The target is a DUF222 domain-containing protein from Mycobacterium, possibly a single domain of it.

Target sequence: MEQLLKRVEKGSQVRGSDDDRVLEELKLHRDATPEGDLRSALAWLCNAQSRITSSPTTAHSREVLLAAYEVKRILATAGGTRR

Starting antibody Fv, numbered sequentially along each chain: VH: EVQLVESGGGLVQPGGSLRLSCAASGFTFNDYFIHWVRQAPGKGLEWVASINPEKGSTYYADSVKGRFTISADTSKNTAYLQMNSLRAEDTAVYYCARDQNFSLDYWGQGTLVTVSS VL: DIQMTQSPSSLSASVGDRVTITCRASQRVYEVDGVAWYQQKPGKAPKLLIYSDTNLQSGVPSRFSGSRSGTDFTLTISSLQPEDFATYYCQQDSPPTLFTFGQGTKVEIK

Computed backbone of the complex, before any changes:
């Protein structure tokens, strides 16, 4: 997940050569995550990432970074004994 | 040419309301977040609120949550800031700005809001 | 919340001086995040100088430059000109909100 989030951030700021593959990996993580805050944040990130691949706008890029930060925030608060 | 023009500022009593407008031209409005940033007299810059016009998603500073509402009319290329329950500490010049590369590349001239009894 | 601490709060300098302003973020936000720098003159809106730490905005003189070292971000004016006397602000994304600005640095004529 950590390396995947780094690729998301890079793609949103440098026009993404990897965007479709990143999206498929994010969907796998979302689908494997139990219902809860982390799954909801991953769903948001998947939706935002899909919009970049179809139409790379500055607004779409900002939405991706906001969603990626929320995923990172949730992982950091859960990082003691769970992911 | 990219332009942002604020309007709607003025003098209002504490507890009052004002609606600010930010008329945009010269760019594809839906492609950019629009932000409101304020500056109290003699003070620094403070982010207030933001909108993604395409999705309608909105974001607020803690100091204005529940009192201010940002909105956009994409058919008019215009963002709005509805300010309710105004306080003396809301006195400021209010700027709207366009988000490019995660920074504010174009700003309006600002509109002054004075909250005073 | 991410805090941006700008230093100095004011400085006096002469035309031709090299001026350095520093902004420190309280923590790293994104792996590839960037700081923006703005110039503001009295009665005017801020003007973007630098975006993404080091990139010069179109129309901005090359005497302005930006750099980053960890959570320290620097704006440098290589040779101060009369039109550069102004207040300067740094800015960074501050999730879960959007922006945080530094408190500003006033550059005054000596």
């Amino acid at each position: 997940m950590e390396q995947l989030l780094k690729r998301v951030e890079k793609g949103s700021q440098v026009r993404g050569s990897d965007d479709d593959r990143v999206l498929e990996e994010l969907k796998l993580h979302r689908d494997a995550t139990p219902e809860g805050d982390l799954r909801s944040a991953l769903a948001w990130l998947c939706n935002a990432q899909s919009r970049i691949t179809s139409s790379p706008t500055t607004a779409h890029s900002r939405e991706v970074l906001l969603a990626a930060y929320e995923v990172k925030r949730i992982l950091a608060t859960a990082g003691g004994t769970r992911r | 040419e990219v332009q942002l023009v604020e309007s709607g500022g003025g003098l209002v009593q504490p507890g009052g309301s004002l609606r600010l407008s930010c008329a945009a031209s010269g760019f594809t409005f839906n492609d950019y977040f629009i932000h409101w940033v304020r500056q109290a007299p003699g003070k620094g810059l403070e982010w207030v609120a933001s909108i993604n016009p395409e999705k309608g998603s909105t974001y607020y500073a803690d100091s204005v949550k529940g009192r201010f509402t940002i909105s956009a009319d994409t058919s008019k290329n215009t963002a709005y800031l509805q300010m309710n329950s105004l306080r003396a500490e809301d006195t400021a010049v209010y700027y709207c700005a366009r988000d490019q590369n995660f920074s504010l590349d174009y700003w309006g001239q600002g509109t002054l809001v004075t909250v005073s009894s | 919340d991410i805090q941006m601490t700008q230093s100095p709060s004011s400085l006096s300098a002469s035309v031709g001086d090299r001026v350095t302003i520093t902004c420190r973020a309280s923590q790293r936000v994104y792996e590839v995040d960037g700081v923006a720098w703005y110039q503001q003159k009295p009665g005017k809106a801020p003007k973007l100088l630098i975006y993404s730490d080091t990139n010069l905005q179109s129309g901005v003189p090359s005497r302005f430059s930006g750099s980053r070292s960890g959570t320290d971000f620097t704006l440098t004016i290589s040779s101060l000109q009369p039109e550069d006397f102004a207040t300067y602000y740094c800015q960074q994304d501050s999730p879960p909100t959007l922006f945080t600005f530094g408190q500003g640095t006033k550059v005054e004529i000596k």

All structures and effects described here are computational predictions, not measurements.

When VH F33E is introduced into the starting design, predicted binding to the target is weakened. VH Phe33, in CDR-H1, lies against target Ala59, Arg62 and Leu66, whereas the mutant cannot be placed reliably. A carboxylate is probably a poor substitute for a ring on this largely nonpolar patch, even with an arginine nearby.

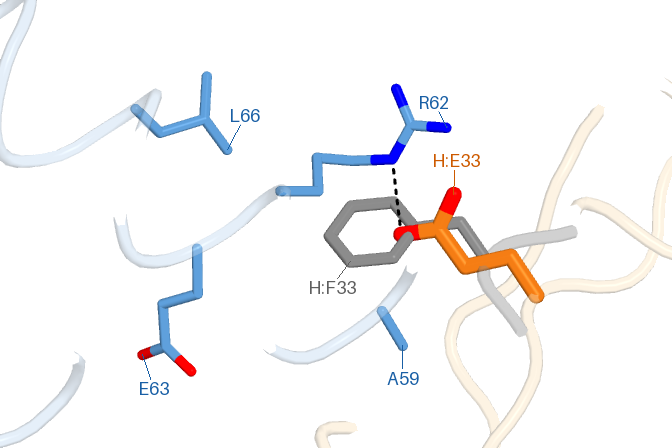
VH F33E beside target Ala59, Arg62, Glu63 and Leu66, with the old side chain gray, the new one orange and target residues blue. Here and below, any dashes link polar atoms that lie close in one sampled model; a bond that most other predictions lack is treated as absent in the text.

With the parent sequence as the baseline, VH D31R lowers predicted affinity. VH Asp31 touches target Thr57 and shares a backbone-to-backbone hydrogen bond with Ala59. Arginine could in principle keep that bond, so its bulk or reversed charge may be responsible, but the mutant's pose is too uncertain to tell.

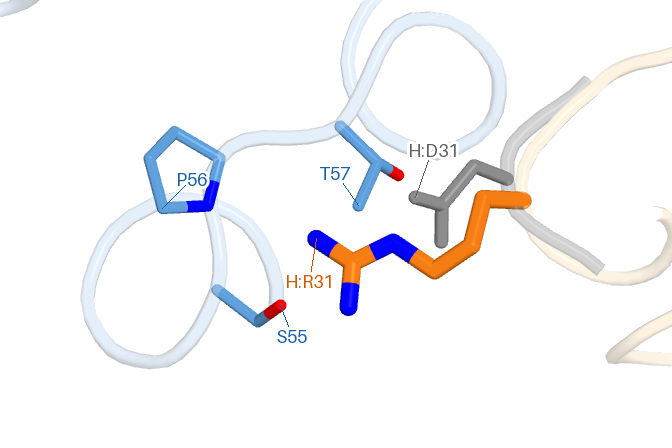
VH D31R, overlaid on the earlier pose, near target Ser55, Pro56 and Thr57.

With VH D99E/F102E, both in CDR-H3, the binder may well bind more avidly, according to the prediction. VH Glu99 keeps the salt bridge that aspartate made with target Arg62. VH Phe102 touched target Gln13, Ser61, Arg62 and Leu65, while glutamate retains only Leu65. Elsewhere, VH Lys55 no longer sits close to the like-charged target Arg51. Extra negative charge near Arg62 may help, though neither swap can be credited alone. This mutant becomes the parent sequence.

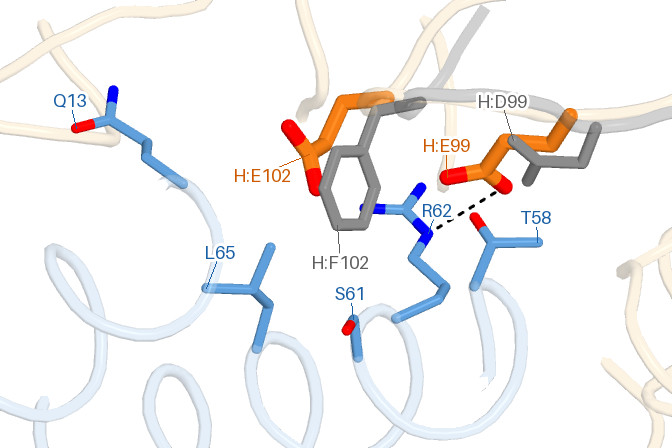
VH D99E/F102E with target Gln13, Thr58, Ser61, Arg62 and Leu65.

When VH F33Y/Y59F and VL F99Y are introduced together, predicted binding is greatly weakened. In the parent, VH Phe33 covers its patch, VH Tyr59 hydrogen-bonds to target Glu63 and touches Leu66, and VL Phe99 grazes Arg62. Each swap merely adds or removes a hydroxyl, yet no dependable pose emerges. A lost hydrogen bond or a poorly accommodated polar group could each contribute.

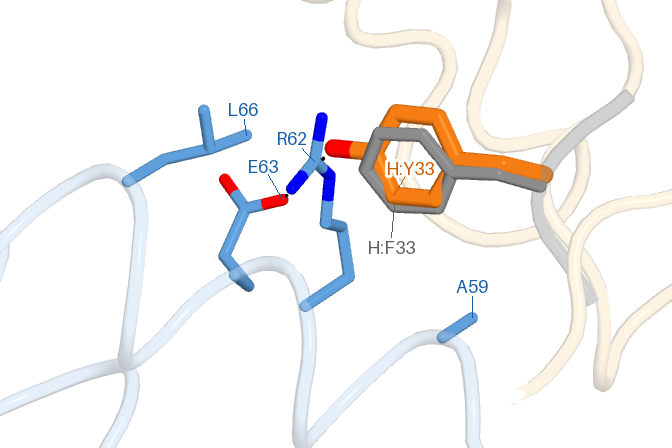
VH F33Y with target Ala59, Arg62, Glu63 and Leu66.

Relative to the parent sequence, VH Q100F lowers computed affinity. VH Gln100 only brushes target Thr58, and phenylalanine rests against it more fully. The contacts do not explain the loss, although a polar side chain may simply suit this spot better.

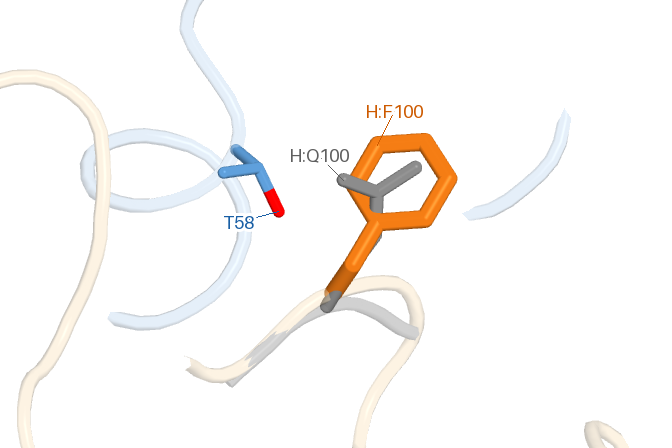
VH Q100F beside target Thr58.

With VL V32L, the binder is expected to bind much as before. VL Val32, in CDR-L1, touches target Gln13. Leucine adds contact with Lys10 and a backbone hydrogen bond to Gln13, but these apparently bring little, and the parent keeps valine.

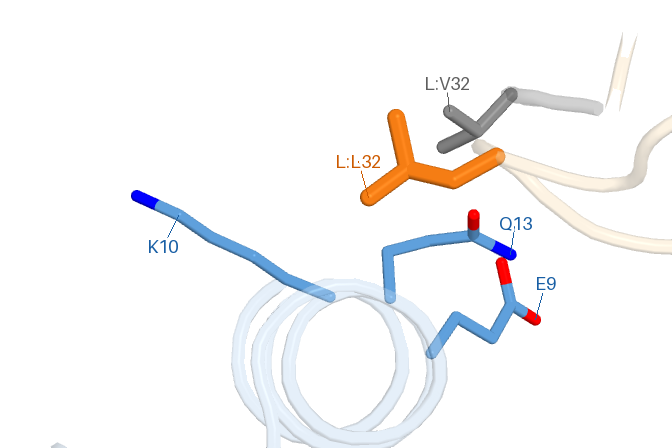
VL V32L with target Glu9, Lys10 and Gln13.

When VH Y32F/F33W/Y59H is introduced, predicted binding is weakened. The swaps alter VH Tyr32 against target Thr58, VH Phe33 against Ala59, Arg62 and Leu66, and VH Tyr59 at Glu63 and Leu66. The mutant's placement is unreliable, so no single swap can be blamed. This is, however, another setback in which VH Tyr59 is replaced.

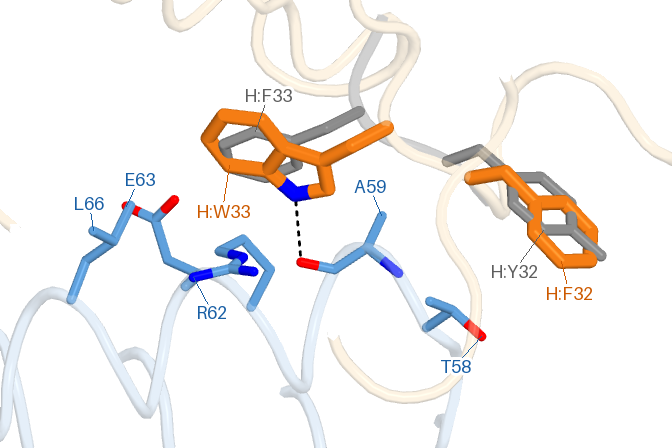
VH Y32F/F33W with target Thr58, Ala59, Arg62, Glu63 and Leu66.

Against the parent baseline, VH K55L raises predicted affinity. VH Lys55, in CDR-H2, forms a salt bridge with target Glu63, while leucine nestles against both Glu63 and Arg51. Charged side chains have nonpolar stems, and covering these without bringing a positive charge toward Arg51 seems worth more than the ion pair. The swap is carried forward.

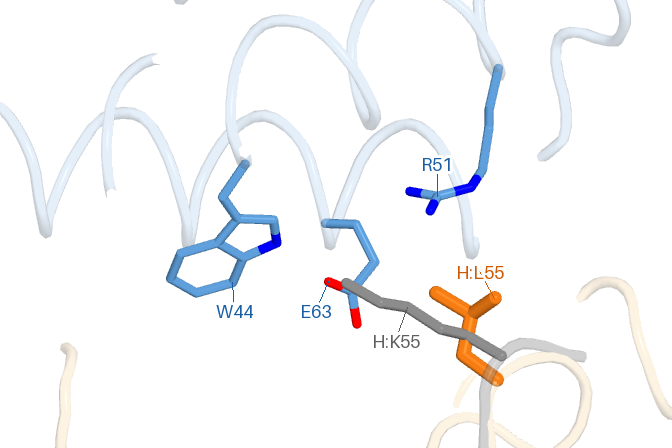
VH K55L with target Trp44, Arg51 and Glu63.

With VL E31Q, the model suggests that the binder may well bind less avidly. VL Glu31 touches target Lys6 and hydrogen-bonds through its backbone to Glu9, but glutamine holds no lasting contact. VL Val29 also loses its backbone hydrogen bond to target Lys72, and VL Asp33 ends up near the like-charged Glu9. The negative charge may help position CDR-L1 by attracting Lys6.

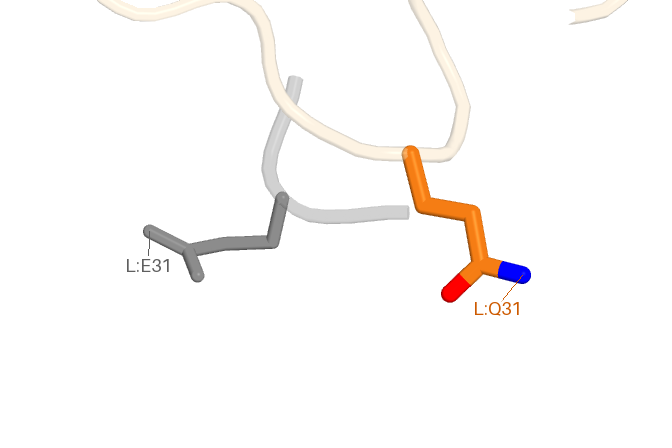
VL E31Q, with the old binder overlaid on the new pose and no target residue near enough to draw.

When VH E54N is introduced, predicted binding is weakened. Like glutamate, asparagine touches target His60 and hydrogen-bonds to it. Other contacts shift: VH Tyr59 reaches target Trp44, for example, while VL Val29 loses its bond to Lys72. The local contacts offer no clear explanation, but a longer, charged partner may suit the histidine better.

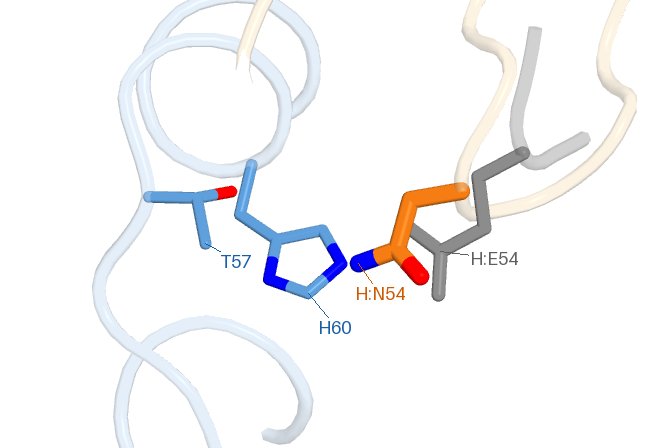
VH E54N with target Thr57 and His60.

Compared with the parent sequence, VH F33P/S57A sharply lowers predicted affinity. VH Phe33 by now touches target Glu63 as well as Ala59, Arg62 and Leu66, and VH Ser57 hydrogen-bonds to Glu63. The mutant has no trustworthy pose. Proline removes the aromatic surface and constrains the backbone, while alanine removes the hydroxyl, and either could be costly.

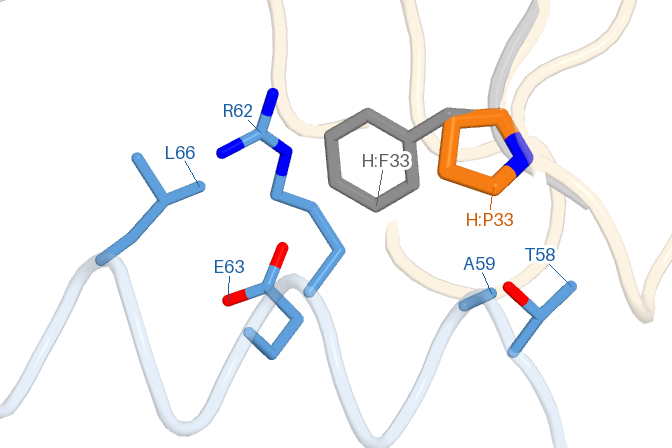
VH F33P, overlaid on the earlier pose, with target Thr58, Ala59, Arg62, Glu63 and Leu66.

With VL V32R/D33Y, the binder is predicted to bind less avidly. The original residues contact only target Gln13, VL Asp33 faintly. VL Arg32 reaches Glu9, Gln13 and Leu65 and hydrogen-bonds to Ser12 and the Glu9 backbone, while VL Tyr33 bonds to the Leu65 backbone. However, VL Val29 loses its bond to target Lys72, and VH Phe33 and VH Glu54 lose packing against Glu63 and His60, respectively. The bulky pair may gain its contacts by shifting the rest of the interface.

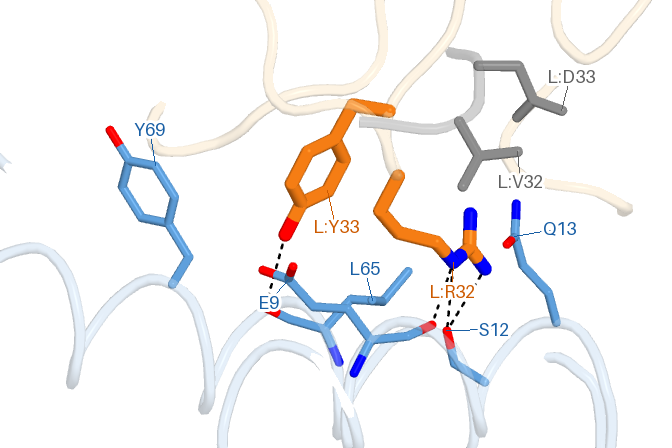
VL V32R/D33Y with target Glu9, Ser12, Gln13, Leu65 and Tyr69, the old binder overlaid on the new pose.

When VH Y32H/F33W and VL L98I are introduced together, predicted binding is improved. VH His32 keeps tyrosine's contact with target Thr58. VH Trp33 still covers Ala59, Arg62 and Leu66 and adds a hydrogen bond to the Ala59 backbone, which phenylalanine's ring cannot donate. VL Ile98 settles against Leu66, which leucine only skimmed. CDR-H3 gains hydrogen bonds to target Thr58 and Gln13, although VH Ser57 loses its bond to Glu63.

Tryptophan also appeared in the weaker VH Y32F/F33W/Y59H mutant, so its value probably depends on the accompanying residues. All three swaps enter the parent sequence, with the credit undivided.

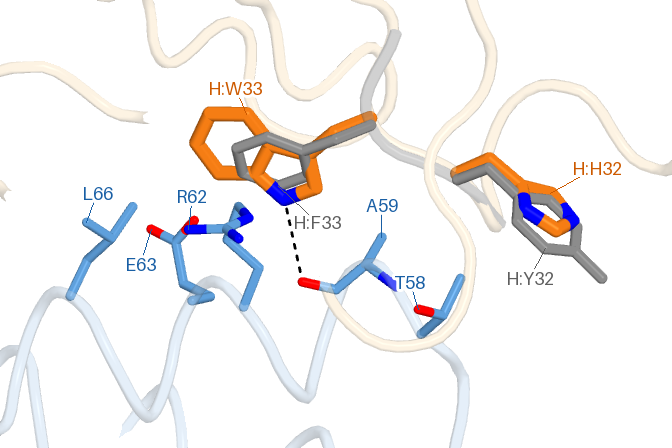
VH Y32H/F33W with target Thr58, Ala59, Arg62, Glu63 and Leu66.

With the new parent as the baseline, VL D93Q lowers predicted affinity. VL Asp93, in CDR-L3, forms a salt bridge with target Arg62, which neutral glutamine scarcely contacts. The arginine appears to favor acidic partners from both chains.

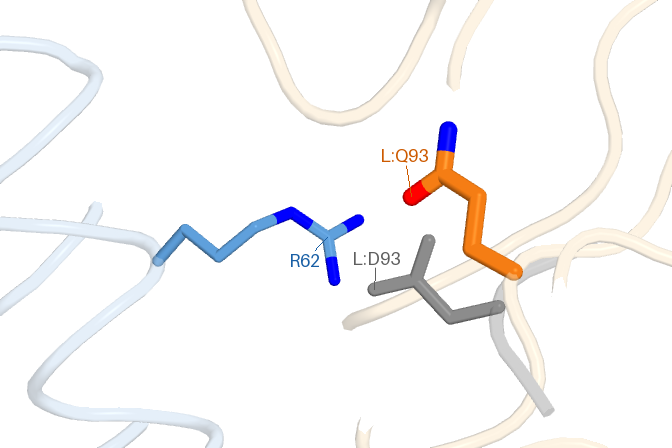
VL D93Q beside target Arg62.

With VL F99L, the binder may well bind less avidly in the model. VL Phe99 lies against target Arg62, whereas leucine makes only glancing contact. Hydrogen bonds from VH Glu102 to target Gln13 and from the VL Glu31 backbone to Glu9 also disappear. A flat aromatic face probably supports the arginine better than a branched aliphatic group.

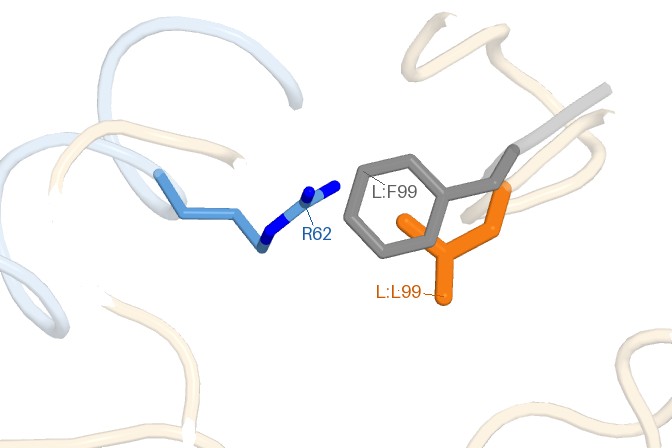
VL F99L beside target Arg62.

When VH S57R is introduced, predicted binding is improved. VH Ser57 is now in only marginal contact with target Glu63. Arginine forms a salt bridge with it and lies against Trp44, while VL Pro95 regains contact with target Leu66. A long cationic side chain seems well matched to an acid beside an aromatic ring, and the swap is kept.

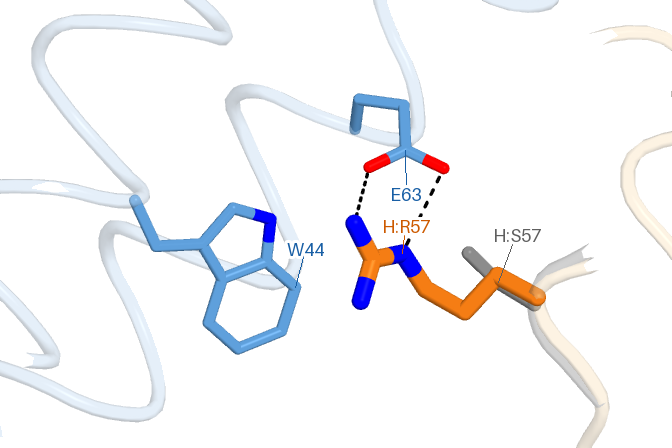
VH S57R with target Trp44 and Glu63.

This last mutant is the best design, combining VH Y32H/F33W/K55L/S57R/D99E/F102E with VL L98I. Its interface is modelled with confidence, and its predicted binding is far better than that of the starting design.

Final sequence: VH: EVQLVESGGGLVQPGGSLRLSCAASGFTFNDHWIHWVRQAPGKGLEWVASINPELGRTYYADSVKGRFTISADTSKNTAYLQMNSLRAEDTAVYYCAREQNESLDYWGQGTLVTVSS VL: DIQMTQSPSSLSASVGDRVTITCRASQRVYEVDGVAWYQQKPGKAPKLLIYSDTNLQSGVPSRFSGSRSGTDFTLTISSLQPEDFATYYCQQDSPPTIFTFGQGTKVEIK

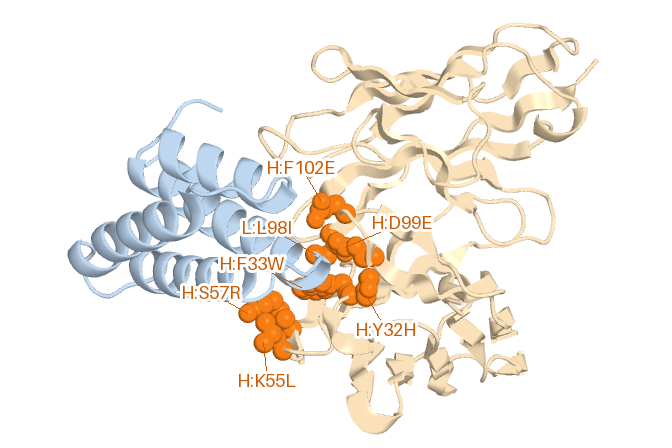
The final complex, with the target pale blue, the binder pale orange and side chains that differ from the start shown as orange spheres.

The predictions favor a binder built around the target helix that runs from Thr58 to Lys72. Target Arg62 prefers acids at VH 99 and VL 93, with phenylalanine at VL 99. The surface around target Ala59 and Leu66 suits an aromatic ring at VH 33, tryptophan in the best combination, flanked by VH Tyr59 and VL Ile98. Near target Glu63, leucine is favored at VH 55, beside Arg51, and arginine at VH 57, beside Trp44.

Toward the edges, the predictions favor keeping VH Asp31 at target Thr57, VH Gln100 at Thr58, VH Glu54 at His60 and VL Glu31 at Lys6, with valine or leucine at VL 32. They argue against neutralizing the acids at VH 54, VL 31 and VL 93, placing an acid at VH 33, or crowding CDR-L1 with a bulky pair whose new contacts come at the expense of existing ones.